# Design review: a nanobody against a Coemansia glutaredoxin-like protein

Target, a glutaredoxin-like protein from an unclassified Coemansia: MVAKRGAQRLMLTMFTHNRCQLCVHAKEALEHVRQQIPFDIKEVDIRKPGNEAWFEEYKHDVPVIHVNDEFLLWHRVDVAETVAKLQKIQESGSGQQSSAGPGDTRE

Starting nanobody: QVQLQESGGGLVQAGGSLRLSCAVSGITFDIPATYWYRQAPGKQRELVAIIYARGATTYADSAKGRFTISRDNTKNTVYLQMDNLKPEDTAVYYCNAVDRRGFYWGQGTQVTVSS

The predicted pose of the binder on its target:
Amino acid sequence: MVAKRGAQRLMLTMFTHNRCQLCVHAKEALEHVRQQIPFDIKEVDIRKPGNEAWFEEYKHDVPVIHVNDEFLLWHRVDVAETVAKLQKIQESGSGQQSSAGPGDTRE
Amino acid sequence: QVQLQESGGGLVQAGGSLRLSCAVSGITFDIPATYWYRQAPGKQRELVAIIYARGATTYADSAKGRFTISRDNTKNTVYLQMDNLKPEDTAVYYCNAVDRRGFYWGQGTQVTVSS
Repeated sequence: MVAKRGAQRLMLTMFTHNRCQLCVHAKEALEHVRQQIPFDIKEVDIRKPGNEAWFEEYKHDVPVIHVNDEFLLWHRVDVAETVAKLQKIQESGSGQQSSAGPGDTRE
Repeated sequence: QVQLQESGGGLVQAGGSLRLSCAVSGITFDIPATYWYRQAPGKQRELVAIIYARGATTYADSAKGRFTISRDNTKNTVYLQMDNLKPEDTAVYYCNAVDRRGFYWGQGTQVTVSS
């Protein structure tokens, strides 16, 4: 897949551990997302040595997904919503949480 | 819905300090991360700092060692302490928060650093 000029490369990080059933469901949903918008992904096992800060931050909230080192979502992955969020991030070229910019409030 | 209001900006001489505030109000869900961004005229918006729900922090290279993000949970307010300010820090500073439904931006506060 070739990113458009000005589009930011999408790198996802999934914070997880081996006994996380929601993480299994999130991985399945992310494969459906990937069919619509390309991204790279790596997994971070928060229980491994060296990840203590993320363990303390996310131990009750896995799965947690960041994109380009910024928070994207946690707990559950809605495919359509996630595709829309990633498309806006890619099109903005800034890596921002919102394509609409300041003052845009969403419910 | 969540509302964000920045304050604390202004004019300051190089080497000076400012503390920005981002007051969070309205009906809130869990907020996994709160951000400070800035945008100088003619430039893209850039990340300055992140504070996560449990207190973890991340800083852009331009902010490291000079800026500190923090939160006062009793006041529902996130702060950006900016020390040793430089003219290149001149920008509108925005706070941004994310929850399970979406993201929210404040209207911004102007910081102007004179040489």

The site spanned a target helix carrying W54 and E57, a loop carrying D61, strands bearing H66, E70, F71 and W74, and part of the C-terminal tail. The nanobody's CDR2 met the helix, CDR1 lay on the strands, and CDR3 and the framework reached both strands and tail.

All structures and binding outcomes here came from computation, not laboratory measurement. Numbering is sequential along each chain, rather than by an antibody scheme. Each trial made substitutions in the reference, the best nanobody so far, and was compared with it.

## 1. Y35F, R100H, F103H

Y35 packed against target E70 and hydrogen-bonded to the backbone of target F71. R100 grazed target E81, and F103 rested on target Q97 and S98. The combination was predicted to be strongly unfavorable for binding. No reliable pose emerged. Losing the tyrosine hydroxyl may have mattered, though either histidine could have contributed.

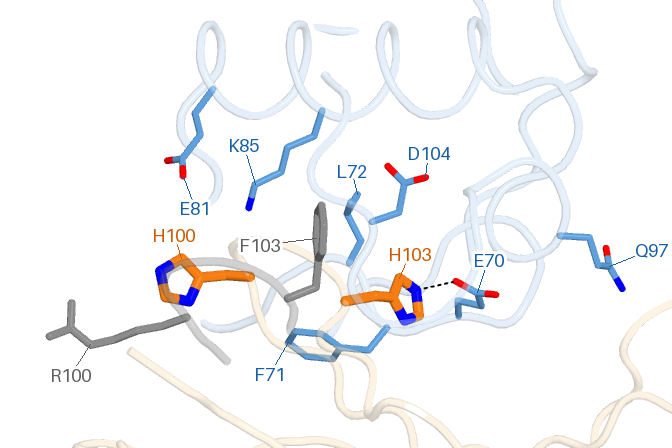
F103H and R100H near target F71, E81 and Q97, with old side chains gray, new ones orange and target residues blue. In every panel, a dashed line is a polar contact in that particular model; the discussion ignores those that don't recur across predictions.

## 2. N96F, F103G, Y104G

N96 brushed target Q97, F103 lay against target Q97 and S98, and Y104 had no stable partner. The variant showed essentially no change in predicted affinity, and the reference stayed. F96 packed against target Q96, while neither glycine engaged. Either the F103 contact was worth little or F96 compensated for it.

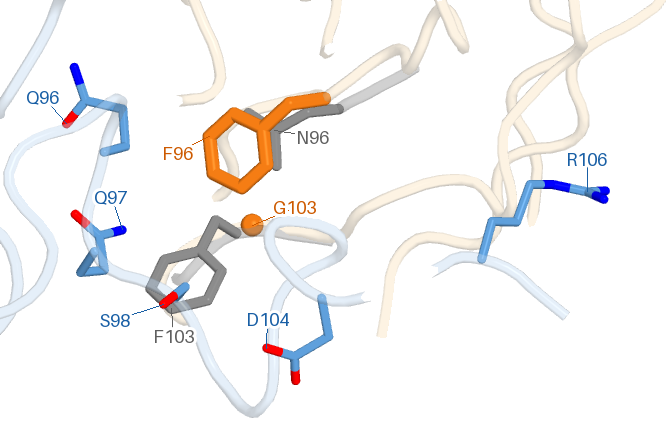
F103G and N96F near target Q96, Q97 and S98.

## 3. A53R, A56L, R101Y

In CDR2, A53 and A56 made backbone hydrogen bonds to target E57, which A56 also packed against. R101 had no lasting contact. The variant's predicted affinity came out ahead, making it the reference.

Both backbone bonds survived. R53 added a salt bridge to target D61 and packed on target W74, L56 reached target W54, and Y101 stayed uninvolved. Arginine suits an acid beside an aromatic ring, and leucine offers tryptophan a nonpolar surface. Either or both could explain the gain.

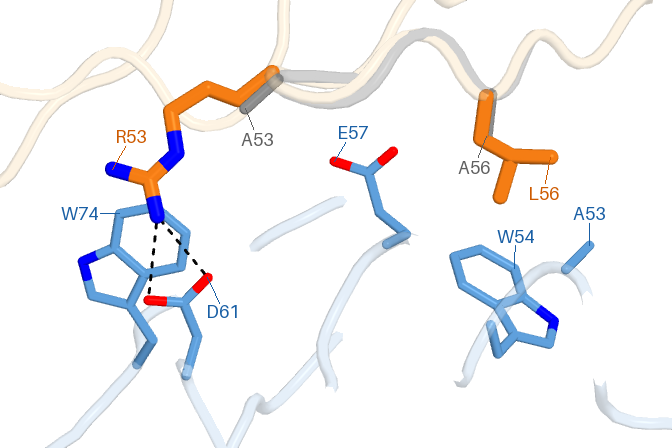
A56L and A53R near target W54, E57, D61 and W74.

## 4. P32V, Y35F, I50K

P32 sat on target F71 and W74, Y35 engaged target E70 and the F71 backbone, and I50 skimmed target D69. The modelled interaction suffered, so the reference stood. V32 kept its aromatic neighbors and K50 formed a salt bridge with target E70, but F35 lost the hydrogen bond and most of its packing. That loss plausibly outweighed the new charge pair.

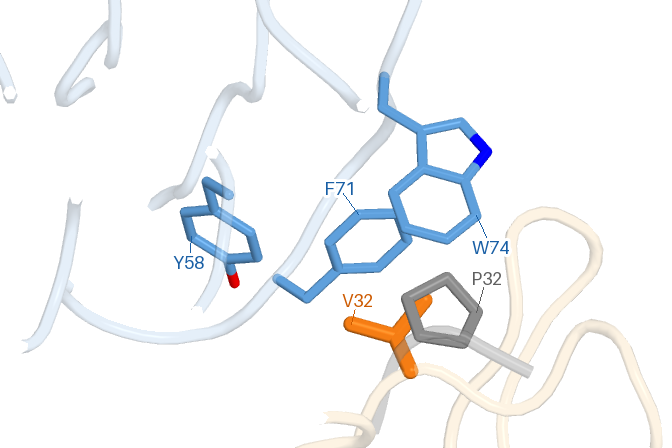
P32V near target Y58, F71 and W74.

## 5. Y52Q, R53S

Y52 nestled against target W54, E57 and H66, while R53 linked target E57, D61 and W74. The pair was expected to weaken the complex severely. The variant had no dependable pose, perhaps because an aromatic ring and a positive charge disappeared together.

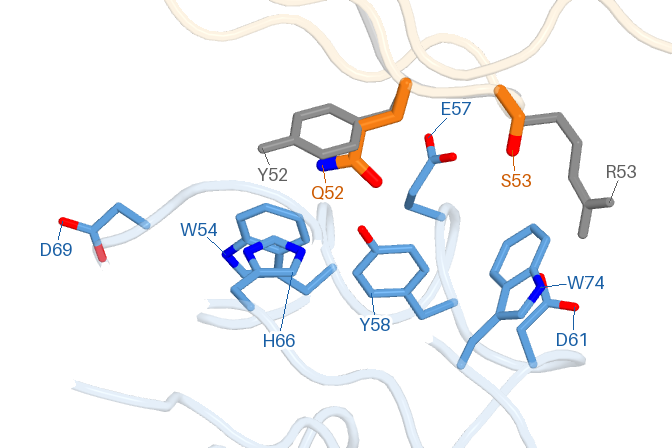
Y52Q and R53S, overlaid on the reference pose, near target W54, E57, D61 and H66.

## 6. Y52Q, R53K

Y52, with its packing on target W54, E57 and H66, again became glutamine, while lysine replaced the arginine paired with target D61. Predicted binding deteriorated sharply, without a credible pose. Keeping the charge was not enough, which suggested that the tyrosine ring, arginine's shape, or both mattered.

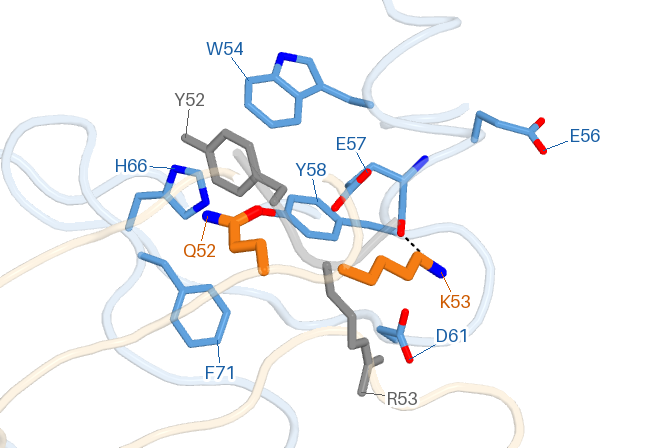
Y52Q and R53K near target W54, E57, D61 and H66.

## 7. Y52N, F103Y

Y52 lay against target W54, E57 and H66, and F103 against target Q96, Q97 and S98. These substitutions were computed to be highly unfavorable for binding. No trustworthy pose resulted. With R53 intact and F103 altered only conservatively, suspicion fell on the loss of Y52.

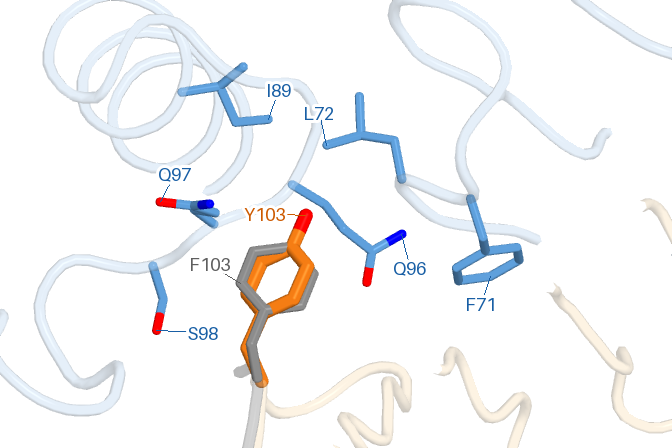
F103Y, overlaid on the reference pose, near target Q96, Q97 and S98.

## 8. T58I, F103S

T58 had no steady partner, while F103 covered target Q96, Q97 and S98. The variant showed a gain in predicted affinity and became the reference. I58 packed on target W54, whereas S103 let go of the tail. Extra nonpolar cover for the tryptophan was a likely reason, although the two effects were not separated.

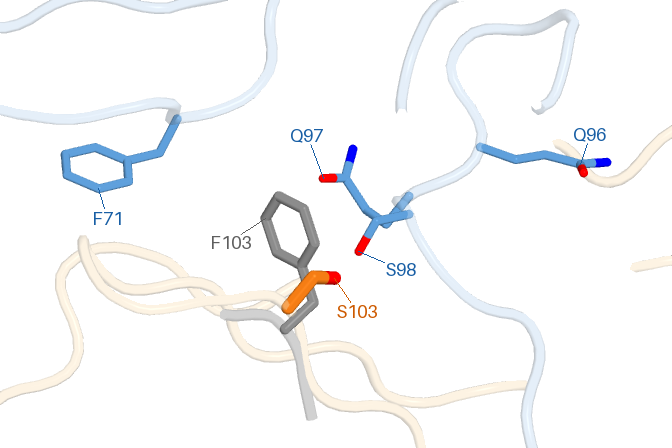
F103S near target F71, Q96, Q97 and S98.

## 9. P32A, S103N

P32 contacted target F71 and W74, and S103 had no regular contact. Predicted affinity came out about even, and neither substitution was kept. A32 retained both aromatic contacts, while N103 only grazed the target's tail. A methyl group apparently did proline's job adequately.

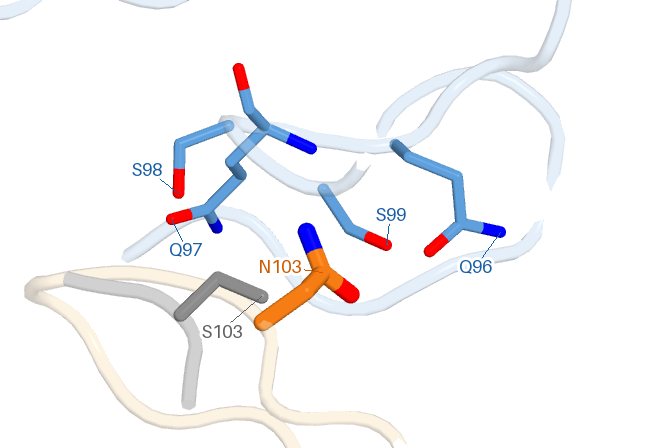
S103N near target Q96 through S99.

## 10. P32Y, L56I

P32 rested on target F71 and W74. L56 packed against target A53, W54 and E57, with a backbone hydrogen bond to the last. The modelled interaction suffered badly, and no pose was convincing. Tyrosine may have crowded position 32, or isoleucine's branching near the backbone may have disturbed CDR2.

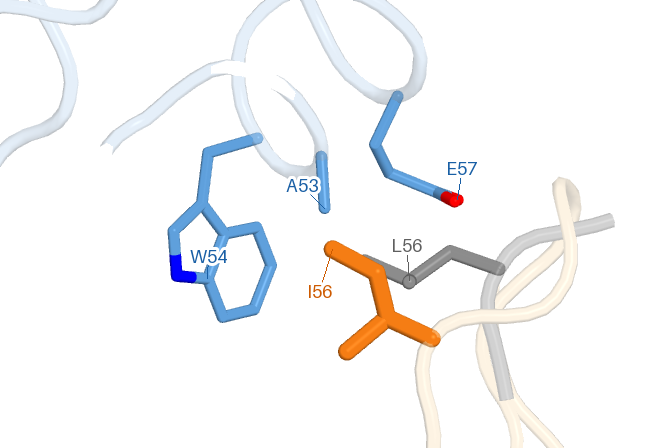
L56I near target A53, W54 and E57.

## 11. Y52K, V98T

Y52 contacted target W54, E57 and H66, and V98 leaned on target F71. The substitutions were expected to weaken the complex greatly. No reliable pose was found. Despite the nearby acids, lysine seemed a poor stand-in for a flat ring, though threonine also made the contact with target F71 more polar.

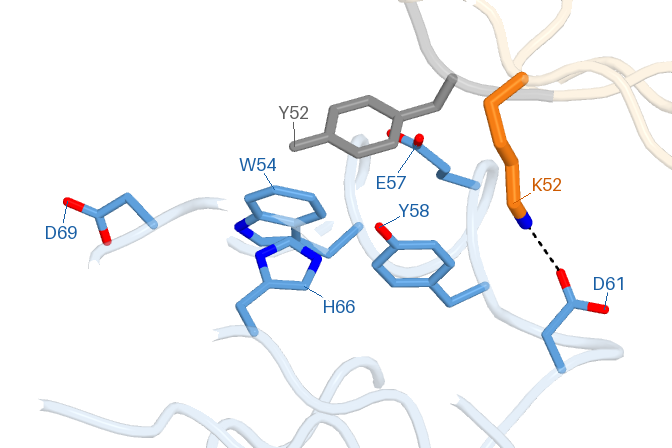
Y52K near target W54, E57, D61 and H66.

## 12. P32W, R53H

P32 and R53 both touched target W74, with P32 also on target F71 and R53 bonded to target E57 and D61. Predicted binding deteriorated substantially.

The pose shifted. W32 still met both aromatics, but H53 kept only its backbone bond to target E57, and I58 lost target W54. Tryptophan's bulk may have displaced the nanobody, while the shorter, mostly neutral histidine could not replace the salt bridge.

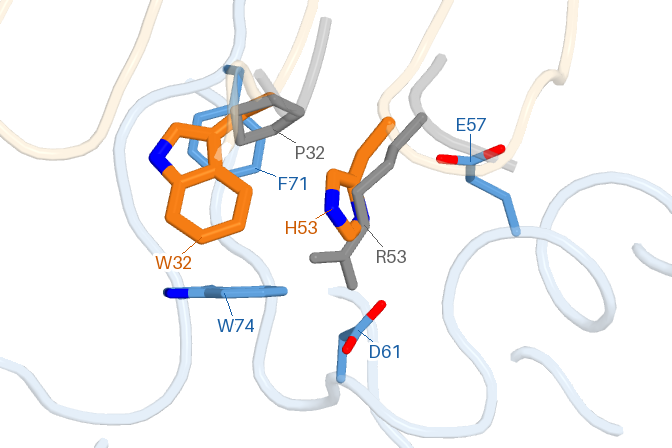
P32W and R53H near target E57, D61, F71 and W74.

## 13. P32K, Y52I, I58V

P32 packed on target F71 and W74, Y52 on target W54, E57 and H66, and I58 on target W54. The set was predicted to be very unfavorable for binding and gave no dependable pose. All three altered packing against aromatic residues, so blame could not be assigned, but the result matched earlier replacements of Y52.

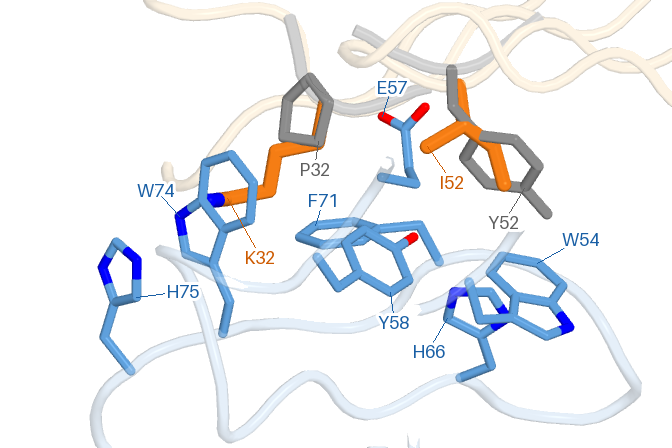
Y52I and P32K, overlaid on the reference pose, near target W54, H66, F71 and W74.

## 14. P32E, R53L, S103G

P32 sat against target F71 and W74, R53 engaged target E57, D61 and W74, and S103 was free. The variant showed a large loss in predicted affinity, with no credible pose. Adding an acid and removing a base probably suited this acidic, aromatic site poorly.

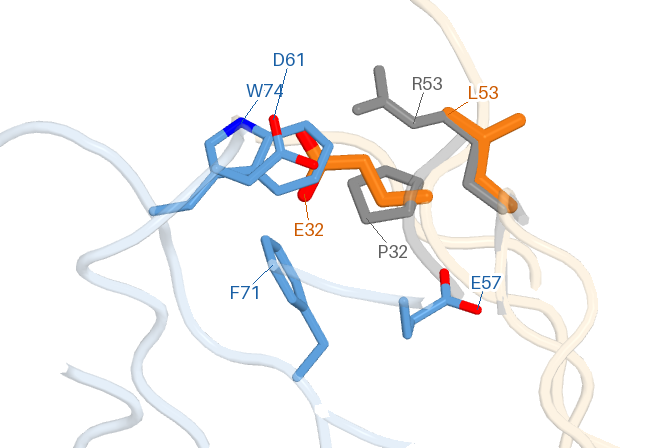
P32E and R53L, overlaid on the reference pose, near target D61, F71 and W74.

## 15. P32A, V98K

P32 touched target F71 and W74, and V98 touched target F71. Predicted affinity came out ahead, and this variant became the reference.

A32 preserved the aromatic contacts. K98 packed along target E70 and F71 and formed a salt bridge with E70, while Y52 gained target Y58. Lysine's long hydrocarbon stem can cover a ring while its tip reaches an acid. Since P32A had been part of a neutral pair in trial 9, V98K was the likelier contributor.

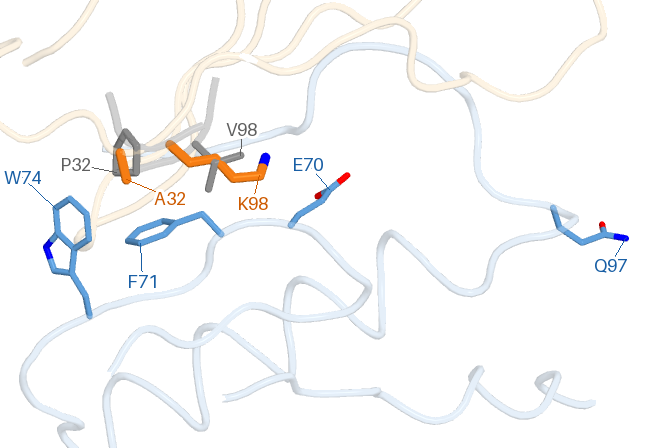
V98K and P32A near target E70, F71 and W74.

## 16. R53S, I58N

R53 engaged target E57, D61 and W74, and I58 packed on target W54. The modelled interaction suffered, leaving the reference in place. S53 kept the backbone bond and added a hydrogen bond to target E57, but lost the other partners. N58 disengaged, the pose moved, and Y52 lost target Y58. The new bond apparently could not repay the missing salt bridge and packing.

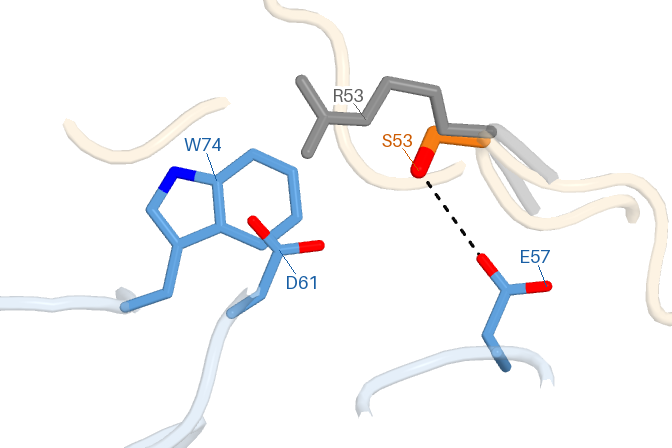
R53S near target E57, D61 and W74.

## 17. Y52V, R54K

Y52 now contacted target W54, E57, Y58 and H66. R54 packed on target E57 and bonded to it through the backbone. The pair was expected to weaken the complex markedly, and no reliable pose emerged. Because lysine preserved both charge and backbone, losing the tyrosine was the more probable cause.

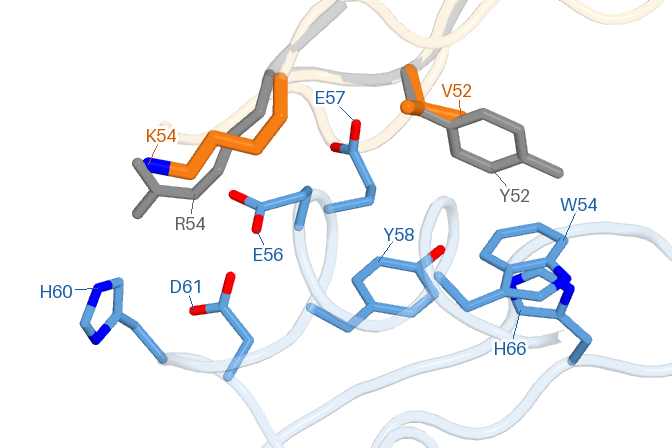
Y52V and R54K, overlaid on the reference pose, near target W54, E57, Y58 and H66.

## 18. R54H, G55N, D99W

R54 and G55 made backbone hydrogen bonds to target E57, which R54 also packed against. D99 lightly touched target F71, L72 and K85. Predicted binding deteriorated steeply, and the reference stood.

H54 retained its contacts and W99 packed on target R106, but N55 lost the backbone bond. Glycine may have permitted a turn that asparagine strained, and a positive charge was also removed near target acids. The contacts alone did not explain so large a drop.

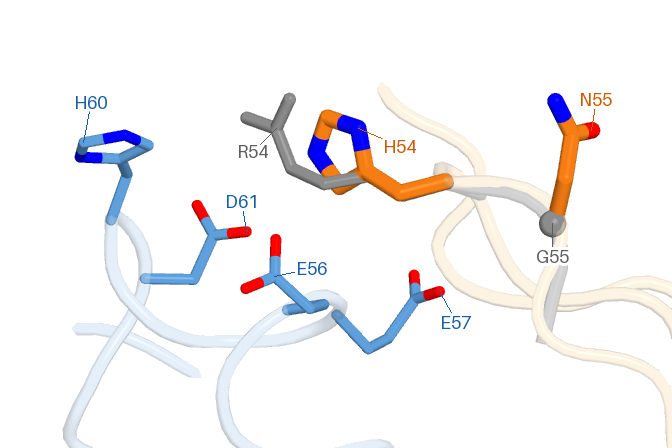
R54H and G55N near target E56, E57, H60 and D61.

## The best design

The trial 15 variant was best overall, with a confidently modelled interface and much better predicted binding than the start. It carried P32A, A53R, A56L, T58I, V98K, R101Y and F103S.

Final sequence: QVQLQESGGGLVQAGGSLRLSCAVSGITFDIAATYWYRQAPGKQRELVAIIYRRGLTIYADSAKGRFTISRDNTKNTVYLQMDNLKPEDTAVYYCNAKDRYGSYWGQGTQVTVSS

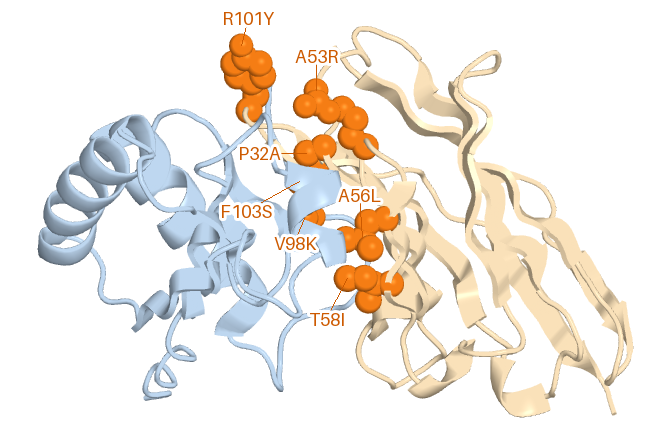
The final complex, with the target pale blue, the nanobody pale orange and side chains that differ from the start as orange spheres.

## What this target wants

The predictions favored a CDR2 whose backbone, from positions 53 to 56, hydrogen-bonded to target E57, with glycine at 55. They favored tyrosine at 52 against target W54, Y58 and H66, arginine at 53 for target D61 and W74, and nonpolar L56 and I58 over target W54.

On the target's strands, they favored alanine or proline at binder position 32 against F71 and W74, tyrosine at 35 to bond with the F71 backbone, and lysine at 98 to pair with E70. Binder Y37 also hydrogen-bonded to that glutamate but was never varied. Position 103, facing the target's tail, did not appear to need a large side chain.

The predictions argued against replacing Y52 or R53, removing the Y35 hydroxyl, or putting bulk or charge at 32. Every variant that did so ranked lower, although each carried other substitutions as well.